# A nanobody against an antibiotic biosynthesis monooxygenase

The binder covers a surface of helices and neighbouring strands, where charged side chains mingle with aromatic ones. This surface belongs to an antibiotic biosynthesis monooxygenase from Actinomycetes.

Target sequence: MFTVLVTLDVLPERLDEFLSGIQQNARACLRHEAGCLRFDVHRSAEDPHRFHLYEIYRDRAAFEIEHRSAPHYAAWRDVAARCVRPGAHVNAFAIPAFPEDLPEIPRPSRLRRRQVVAPCTDRARTSRHTPPTGWRSCQSRSW

Starting nanobody: QVQLQESGGGLVQAGGSLRLSCAASGNISSDDAMGWYRQAPGKEREFVAAIDKDRNGHYADSVKGRFTISRDNAKNTVYLQMNSLKPEDTAVYYCASMLNDYWGQGTQVTVSS

Computed backbone of the complex, before any changes:
């Protein structure tokens, strides 16, 4: 697996265009690139115009050739050229230290909702639970 | 700290040939894949070709068989040989690192009918 950690500084006046463009790119990567295993877009809690991307590819060629040659990537570069502050796109490269701990996407149809949700003994979930949507988990899902 | 400079663009008749060059300066590894993109007026940028560390070329369908990408690692230079040029090939051509976010300023290619 090949990890790409991206930091971007966005021009404030271009933020809406950036958000639309990066959302489209992230969705297209996950939908159309078999070699793109994860593409998460995070907004900095400290600077609302700074973004961090967390990307995992099957291997280096899946990033350098398959991702970079995709039509959605080339189109994304036009958006980035208008919206990202010059010189403010920084990549860092890594490999997972514990690849066995990464979730698979998508899950094979063998097991759907494996998750035995620990009954929500209320206390265990006091931490970070953001999403109420839809799933029973605590919702059994999946993670 | 890496700069990419394209050259070799110009005006050419349909059916003609051009060779683009991309000279890299700064700390760029010969193990990095390098590529070419193009953008015609009013259109989105599109992938043209890439060359990997093993010198294998990868091409968009629209240029396959007409364009050849190559590299000279001793000179830190990537080439795009463009043959059988068509008016549809008219664009600004950009050299890029496929690993990092380094882009050249672009070179204009104009193919007249």
């Amino acid at each position: 697996m090949f990890t790409v950690l991206v930091t971007l500084d966005v021009l404030p006046e271009r933020l809406d265009e950036f958000l639309s463009g990066i959302q489209q790119n992230a969705r297209a990567c996950l939908r159309h690139e078999a070699g793109c295993l994860r593409f998460d877009v995070h907004r900095s809690a400290e600077d609302p115009h700074r973004f961090h991307l967390y990307e995992i590819y099957r291997d280096r060629a899946a990033f350098e050739i398959e991702h970079r040659s995709a039509p959605h990537y080339a189109a994304w570069r036009d958006v980035a050229a208008r919206c990202v502050r010059p010189g403010a796109h920084v990549n860092a490269f890594a490999i997972p230290a514990f690849p066995e701990d990464l979730p698979e996407i998508p899950r094979p149809s063998r097991l759907r909702r494996r998750q035995v949700v620990a009954p929500c003994t209320d206390r265990a979930r006091t931490s970070r639970h953001t999403p109420p949507t839809g799933w029973r988990s605590c919702q059994s899902r999946s993670w | 700290q890496v700069q990419l400079q394209e050259s070799g663009g110009g005006l050419v008749q349909a059916g003609g040939s051009l060779r683009l060059s991309c000279a890299a300066s700064g700390n760029i590894s010969s193990d990095d894949a390098m590529g070419w993109y193009r953008q015609a007026p009013g259109k989105e940028r599109e992938f043209v070709a890439a060359i990997d560390k093993d010198r294998n070329g990868h091409y968009a369908d629209s240029v396959k068989g007409r364009f050849t990408i190559s590299r000279d690692n001793a000179k830190n230079t990537v080439y795009l040989q463009m043959n059988s040029l068509k008016p549809e090939d008219t664009a600004v051509y950009y050299c890029a690192s496929m690993l990092n976010d380094y882009w050249g300023q672009g070179t204009q290619v104009t193919v007249s009918s």

All structures and binding changes here are computational predictions, not observations. Numbering is sequential along each chain and follows no antibody scheme. Each design makes replacements in the best nanobody so far, the working design, and is compared with it. Replacements carry forward only where stated.

## CDR3 and the neighbouring loops

What does p.Leu99Lys do in CDR3?

Result: Predicted affinity decreases sharply. Leucine nestles among target Phe2, Phe63, Glu64 and Phe93. Lysine keeps the backbone hydrogen bonds but loses Phe2 and Phe63, and its charge approaches target Arg60. A positive group probably suits neither this hydrophobic pocket nor that neighbour.

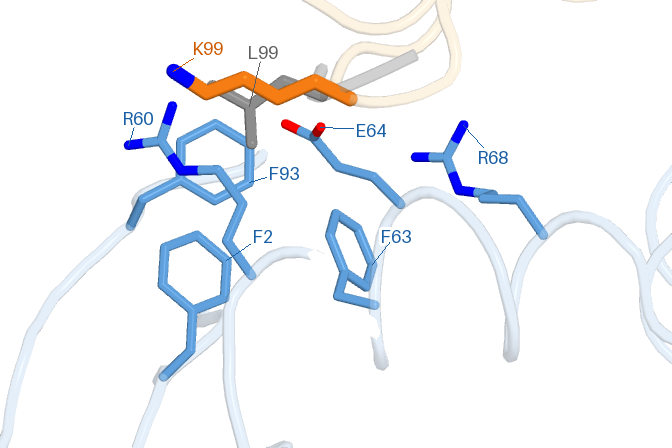
The replacement p.Leu99Lys, old side chain gray and new orange, with target Phe2, Arg60, Phe63 and Phe93 in blue. Each close-up shows one of several predicted models, with close polar atoms joined by dashes; the description keeps to bonds found in a majority of the models.

How do p.Asp32Ser, p.Leu99Pro and p.Asn100Asp fare together?

Result: The design ranks far worse. It cannot be placed reliably, so the cause is uncertain. Serine cannot reproduce the salt bridge from CDR1 to target Arg60, and proline may distort the CDR3 backbone that bonds to target Arg68 and Asn91.

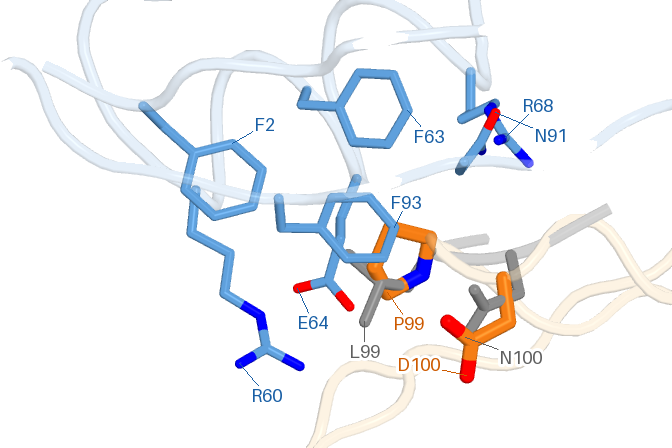
The replacements p.Leu99Pro and p.Asn100Asp, overlaid on the earlier pose near target Arg68, Asn91 and Phe93.

What follows from p.His58Tyr in CDR2?

Result: Predicted binding is essentially unchanged. Either ring rests against target Ile65, and tyrosine adds no new contact.

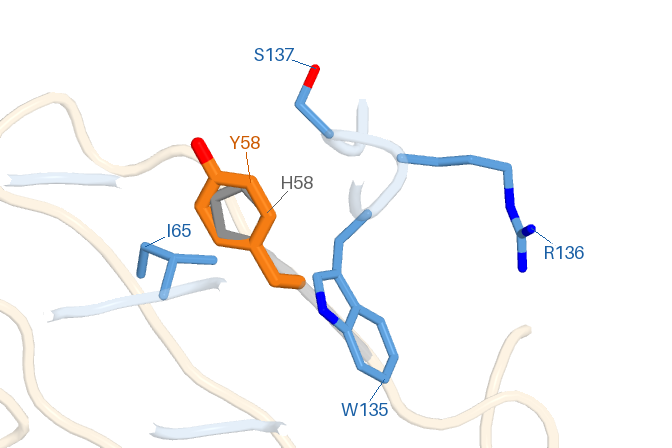
The replacement p.His58Tyr near target Ile65 and Trp135, with the old binder overlaid on the new pose.

How does p.Leu99Tyr compare?

Result: It is far inferior by the score. No dependable pose emerges, but tyrosine may be too bulky or polar for leucine's place among the target's phenylalanines.

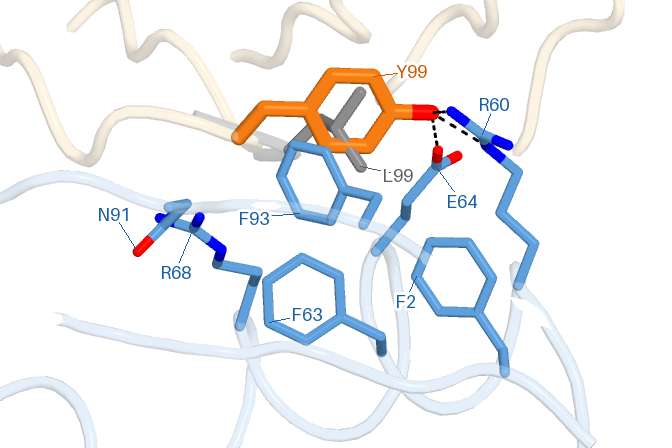
The replacement p.Leu99Tyr with target Phe2, Phe63 and Phe93.

## Around the target's arginines

What happens with p.Asp101Asn in CDR3?

Result: The design ranks about the same. The salt bridge to target Arg77 disappears, as does binder Asn100's packing against target Phe93. Asparagine still touches target His89 and hydrogen-bonds to its backbone, so the charge seems dispensable here.

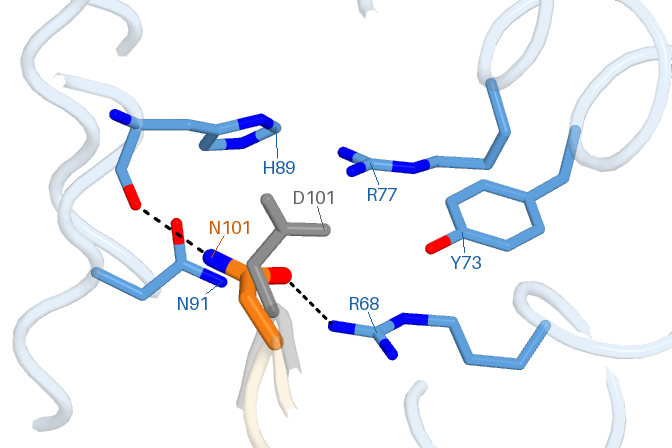
The replacement p.Asp101Asn with target Arg77 and His89.

And p.Asp32Lys in CDR1?

Result: Predicted binding is reduced. Aspartate pairs with target Arg60 despite lying near the similarly charged Glu64, whereas lysine hardly reaches either. Binder Ala33 also loses its backbone hydrogen bond to target Glu64, and binder Asn100 loses its contacts. The salt bridge may help seat both loops.

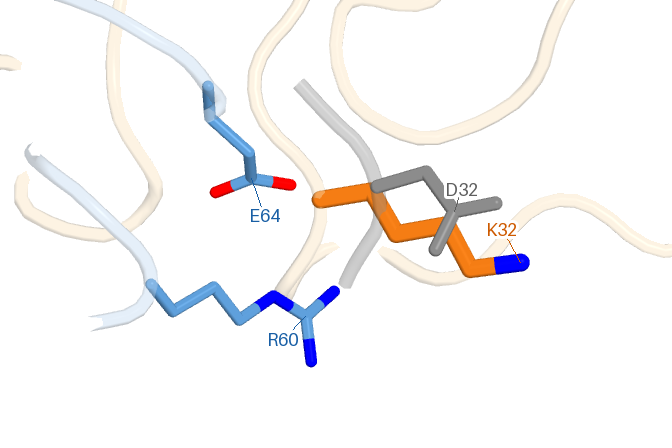
The replacement p.Asp32Lys with target Arg60 and Glu64.

What comes of p.Asp32Gln, p.Leu99Phe and p.Asn100Phe?

Result: The nanobody is much less likely to bind, by the model. Both new rings contact target Phe93, but the salt bridge to target Arg60 is gone, along with position 99's backbone bond to target Asn91. Binder Tyr37 also leaves target Tyr73. No single replacement can be blamed.

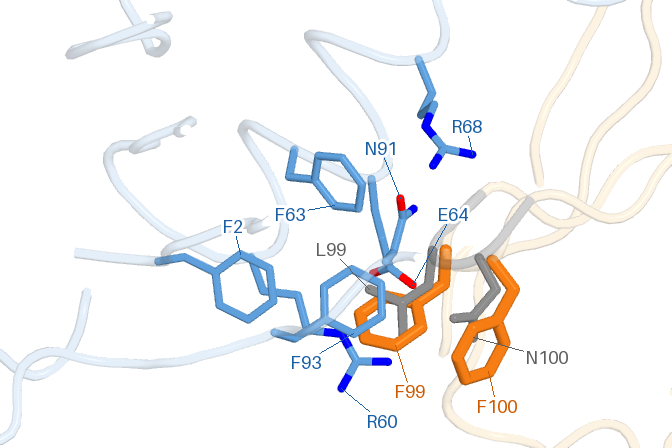
The replacements p.Leu99Phe and p.Asn100Phe with target Phe2, Phe63 and Phe93.

Where do p.Asp32Glu, p.Asp52Asn and p.Leu99Asn place the design?

Result: It ranks far worse. Its contacts are uncertain. Binder Asp52 only grazes target Ile65 beforehand, and glutamate preserves the charge at 32, so polar asparagine in the pocket is a plausible but unproven cause.

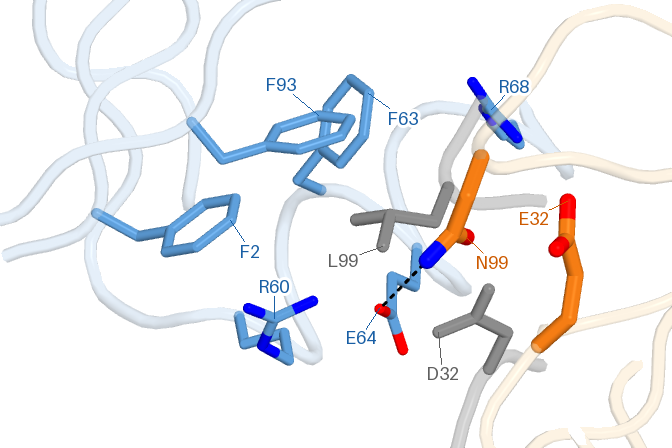
The replacements p.Leu99Asn and p.Asp32Glu with target Arg60, Phe63 and Glu64.

## The aromatic pocket and its rim

What is the effect of p.Asn100Gln in CDR3?

Result: Predicted affinity increases, and this becomes the working design. Both residues lie against target Phe93 and bond through their backbone to target Arg68. Glutamine is one methylene longer, but the contacts do not explain the gain.

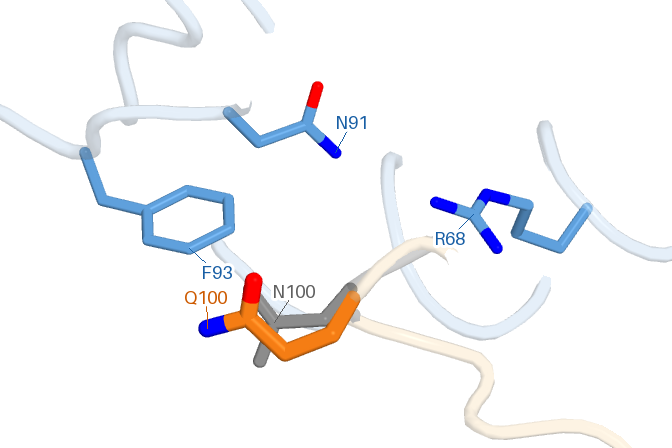
The replacement p.Asn100Gln with target Arg68, Asn91 and Phe93.

How does p.Leu99Tyr fare beside binder Gln100?

Result: Predicted binding is again greatly reduced. The pose remains unreliable, suggesting that the new neighbour does not help tyrosine fit leucine's pocket.

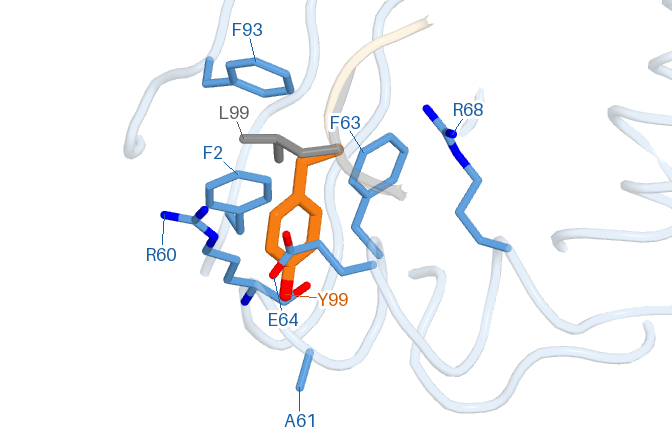
The replacement p.Leu99Tyr, overlaid on the earlier pose near target Phe2, Phe63 and Phe93.

What about p.Asp32Gly, p.Ala33Asp and p.Leu99Phe?

Result: This design is far inferior by the score. Without a trustworthy pose, the reasons are tentative: glycine cannot pair with target Arg60, aspartate could repel target Glu64 where alanine packs, and phenylalanine may crowd the pocket.

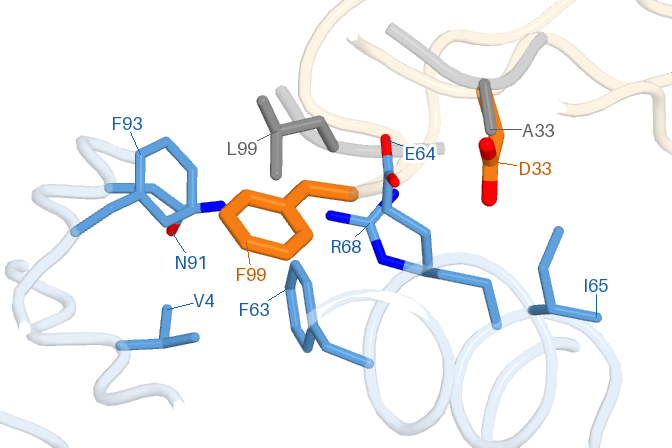
The replacements p.Leu99Phe and p.Ala33Asp, overlaid on the earlier pose near target Phe63, Glu64 and Phe93.

What does p.Met98Gly do in CDR3?

Result: Predicted affinity decreases steeply. The backbone hydrogen bond to target Arg68 survives, but methionine's packing against target Glu64 and Arg68 vanishes. Even charged side chains offer carbon surfaces, and covering these probably matters. Glycine may also loosen the loop.

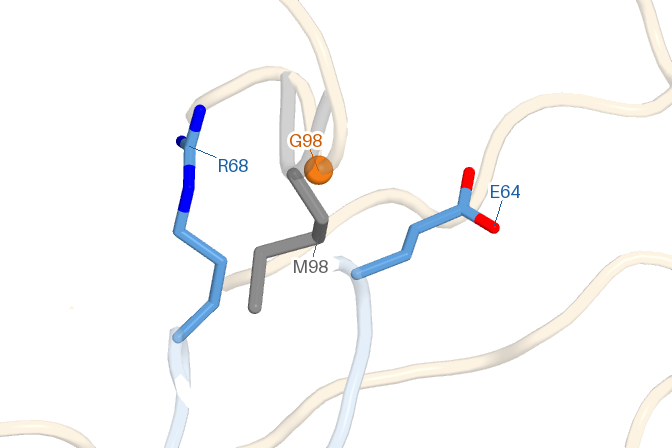
The replacement p.Met98Gly with target Glu64 and Arg68.

## Across the helical face

How do p.Asp31Asn, p.Ser97Asn and p.Asp101Tyr perform?

Result: The design ranks worse. Binder position 31 keeps its backbone bond to target Arg60, while 97 loses its bond to target Arg68. Tyrosine exchanges aspartate's salt bridge and hydrogen bond for packing against target Arg68, Tyr73 and Arg77. Elsewhere, contacts from binder Tyr37, Gln39 and Leu99 to target Tyr73, Asp78 and Asn91, respectively, disappear, suggesting a shifted fit.

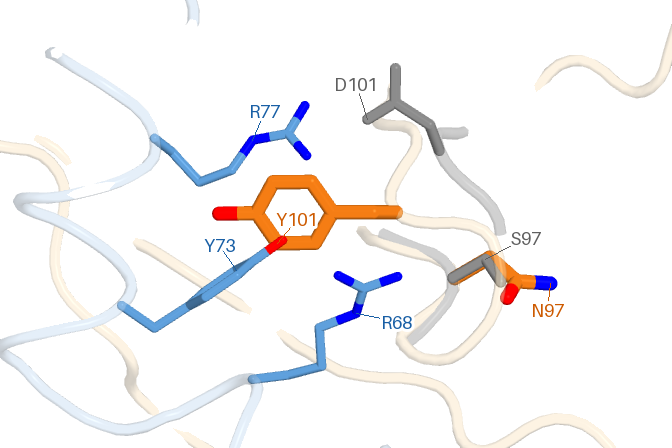
The replacements p.Asp101Tyr and p.Ser97Asn near target Arg68, Tyr73 and Arg77, with the old binder overlaid on the new pose.

What follows from p.Ala50Ile, p.Ser97Asn and p.Leu99Met?

Result: Predicted binding is improved, and all three enter the working design. In CDR2, alanine scarcely reaches target Ile65, whereas isoleucine packs against Ile65, Arg68 and Ser69. Methionine keeps leucine's pocket packing and reaches target Arg60, but loses the backbone bond to target Arg68. Binder Asn97 has no stable contact, and binder Gln100 moves from target Arg68 and Phe93 to Asn91. Added packing may explain the gain, though no replacement is tested alone.

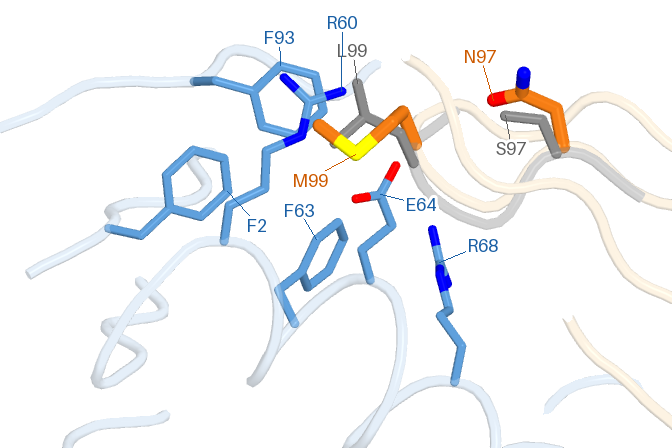
The replacements p.Leu99Met and p.Ser97Asn with target Arg60, Phe63, Arg68 and Phe93.

What happens with p.Ile50Ala, p.Met99Leu and p.Gln100Asn?

Result: The nanobody is less likely to bind, by the model. Alanine gives up the helix packing, and binder positions 99 and 100 lose their hydrogen bonds to target Asn91, although contacts with target Arg68 and Phe93 return. Binder Asn97 remains, so it alone does not sustain the working design's advantage.

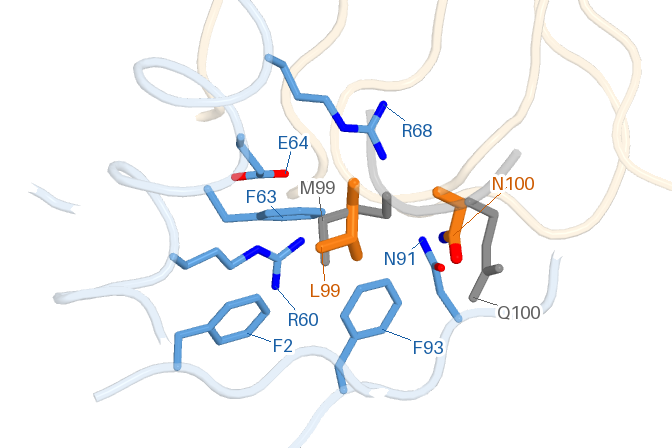
The replacements p.Met99Leu and p.Gln100Asn with target Arg68, Asn91 and Phe93.

How does p.Ala33Lys compare in CDR1?

Result: It ranks far worse. Alanine sits against target Glu64 and bonds to it through the backbone. Lysine offers a complementary charge but yields no reliable pose, perhaps because it lacks room.

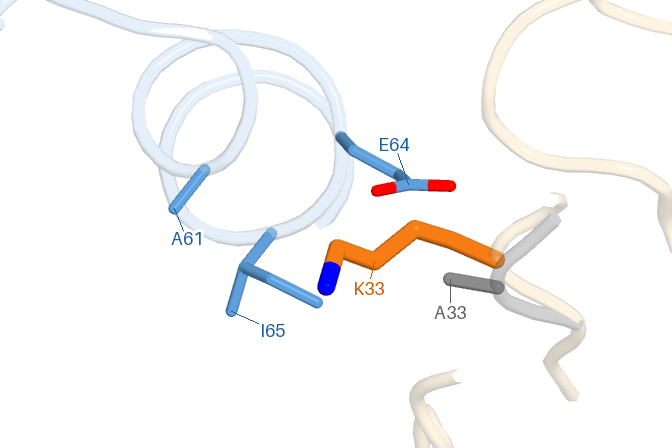
The replacement p.Ala33Lys, overlaid on the earlier pose near target Ala61, Glu64 and Ile65.

What comes of p.Asp32His, p.Ile50Ser and p.Asp52Leu?

Result: Predicted affinity decreases greatly. The new contacts cannot be determined, but removing both the acidic partner of target Arg60 and the isoleucine covering target Ile65 plausibly contributes.

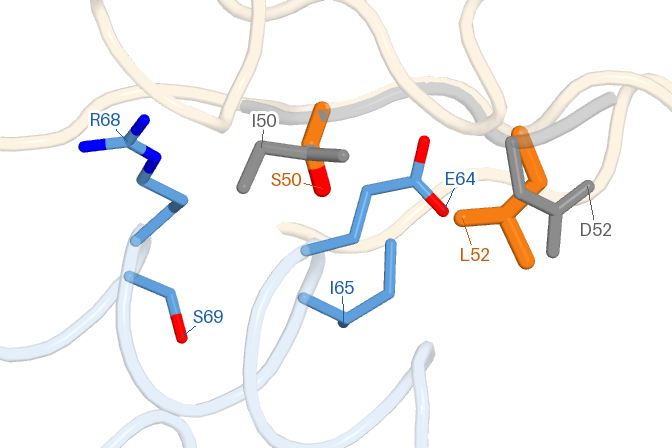
The replacements p.Ile50Ser and p.Asp52Leu, overlaid on the earlier pose near target Ile65, Arg68 and Ser69.

How do p.Asp32Leu, p.Ile50Gly and p.Gln100Arg fare?

Result: The design is far inferior by the score. Its placement is uncertain. The replaced residues engage target Arg60, the helix around Ile65 and the strand at Asn91, so any of these sites could be responsible.

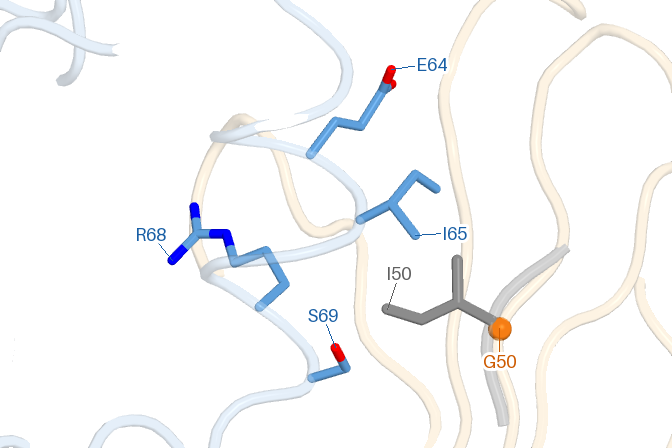
The replacement p.Ile50Gly, overlaid on the earlier pose near target Ile65, Arg68 and Ser69.

## The whole interface

The best design carries p.Ala50Ile, p.Ser97Asn, p.Leu99Met and p.Asn100Gln. It ranks better than the starting nanobody, and its interface is predicted with confidence.

Final sequence: QVQLQESGGGLVQAGGSLRLSCAASGNISSDDAMGWYRQAPGKEREFVAIIDKDRNGHYADSVKGRFTISRDNAKNTVYLQMNSLKPEDTAVYYCANMMQDYWGQGTQVTVSS

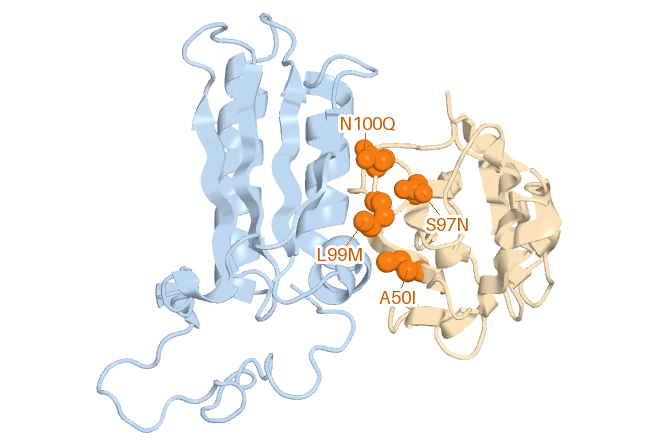
The final complex, target pale blue and binder pale orange, with side chains that differ from the start as orange spheres.

The predictions favor a hydrophobic, non-aromatic side chain, leucine or methionine, at binder position 99, in the pocket of target Phe2, Phe63 and Phe93. Beside it, they favor methionine at 98 over target Glu64 and Arg68, and glutamine at 100 near target Asn91. In CDR1 they favor aspartate at 32, paired with target Arg60, and a small alanine at 33. Isoleucine at 50 covers the helix, though its support comes only from combined replacements.

Binder framework residues Tyr37, Gln39, Arg45, Phe47 and Trp103 extend the interface but are untested. Tyrosine at 58 and asparagine at 101 appear tolerated. The predictions argue against lysine at 32, 33 or 99, tyrosine at 99, and glycine at 98.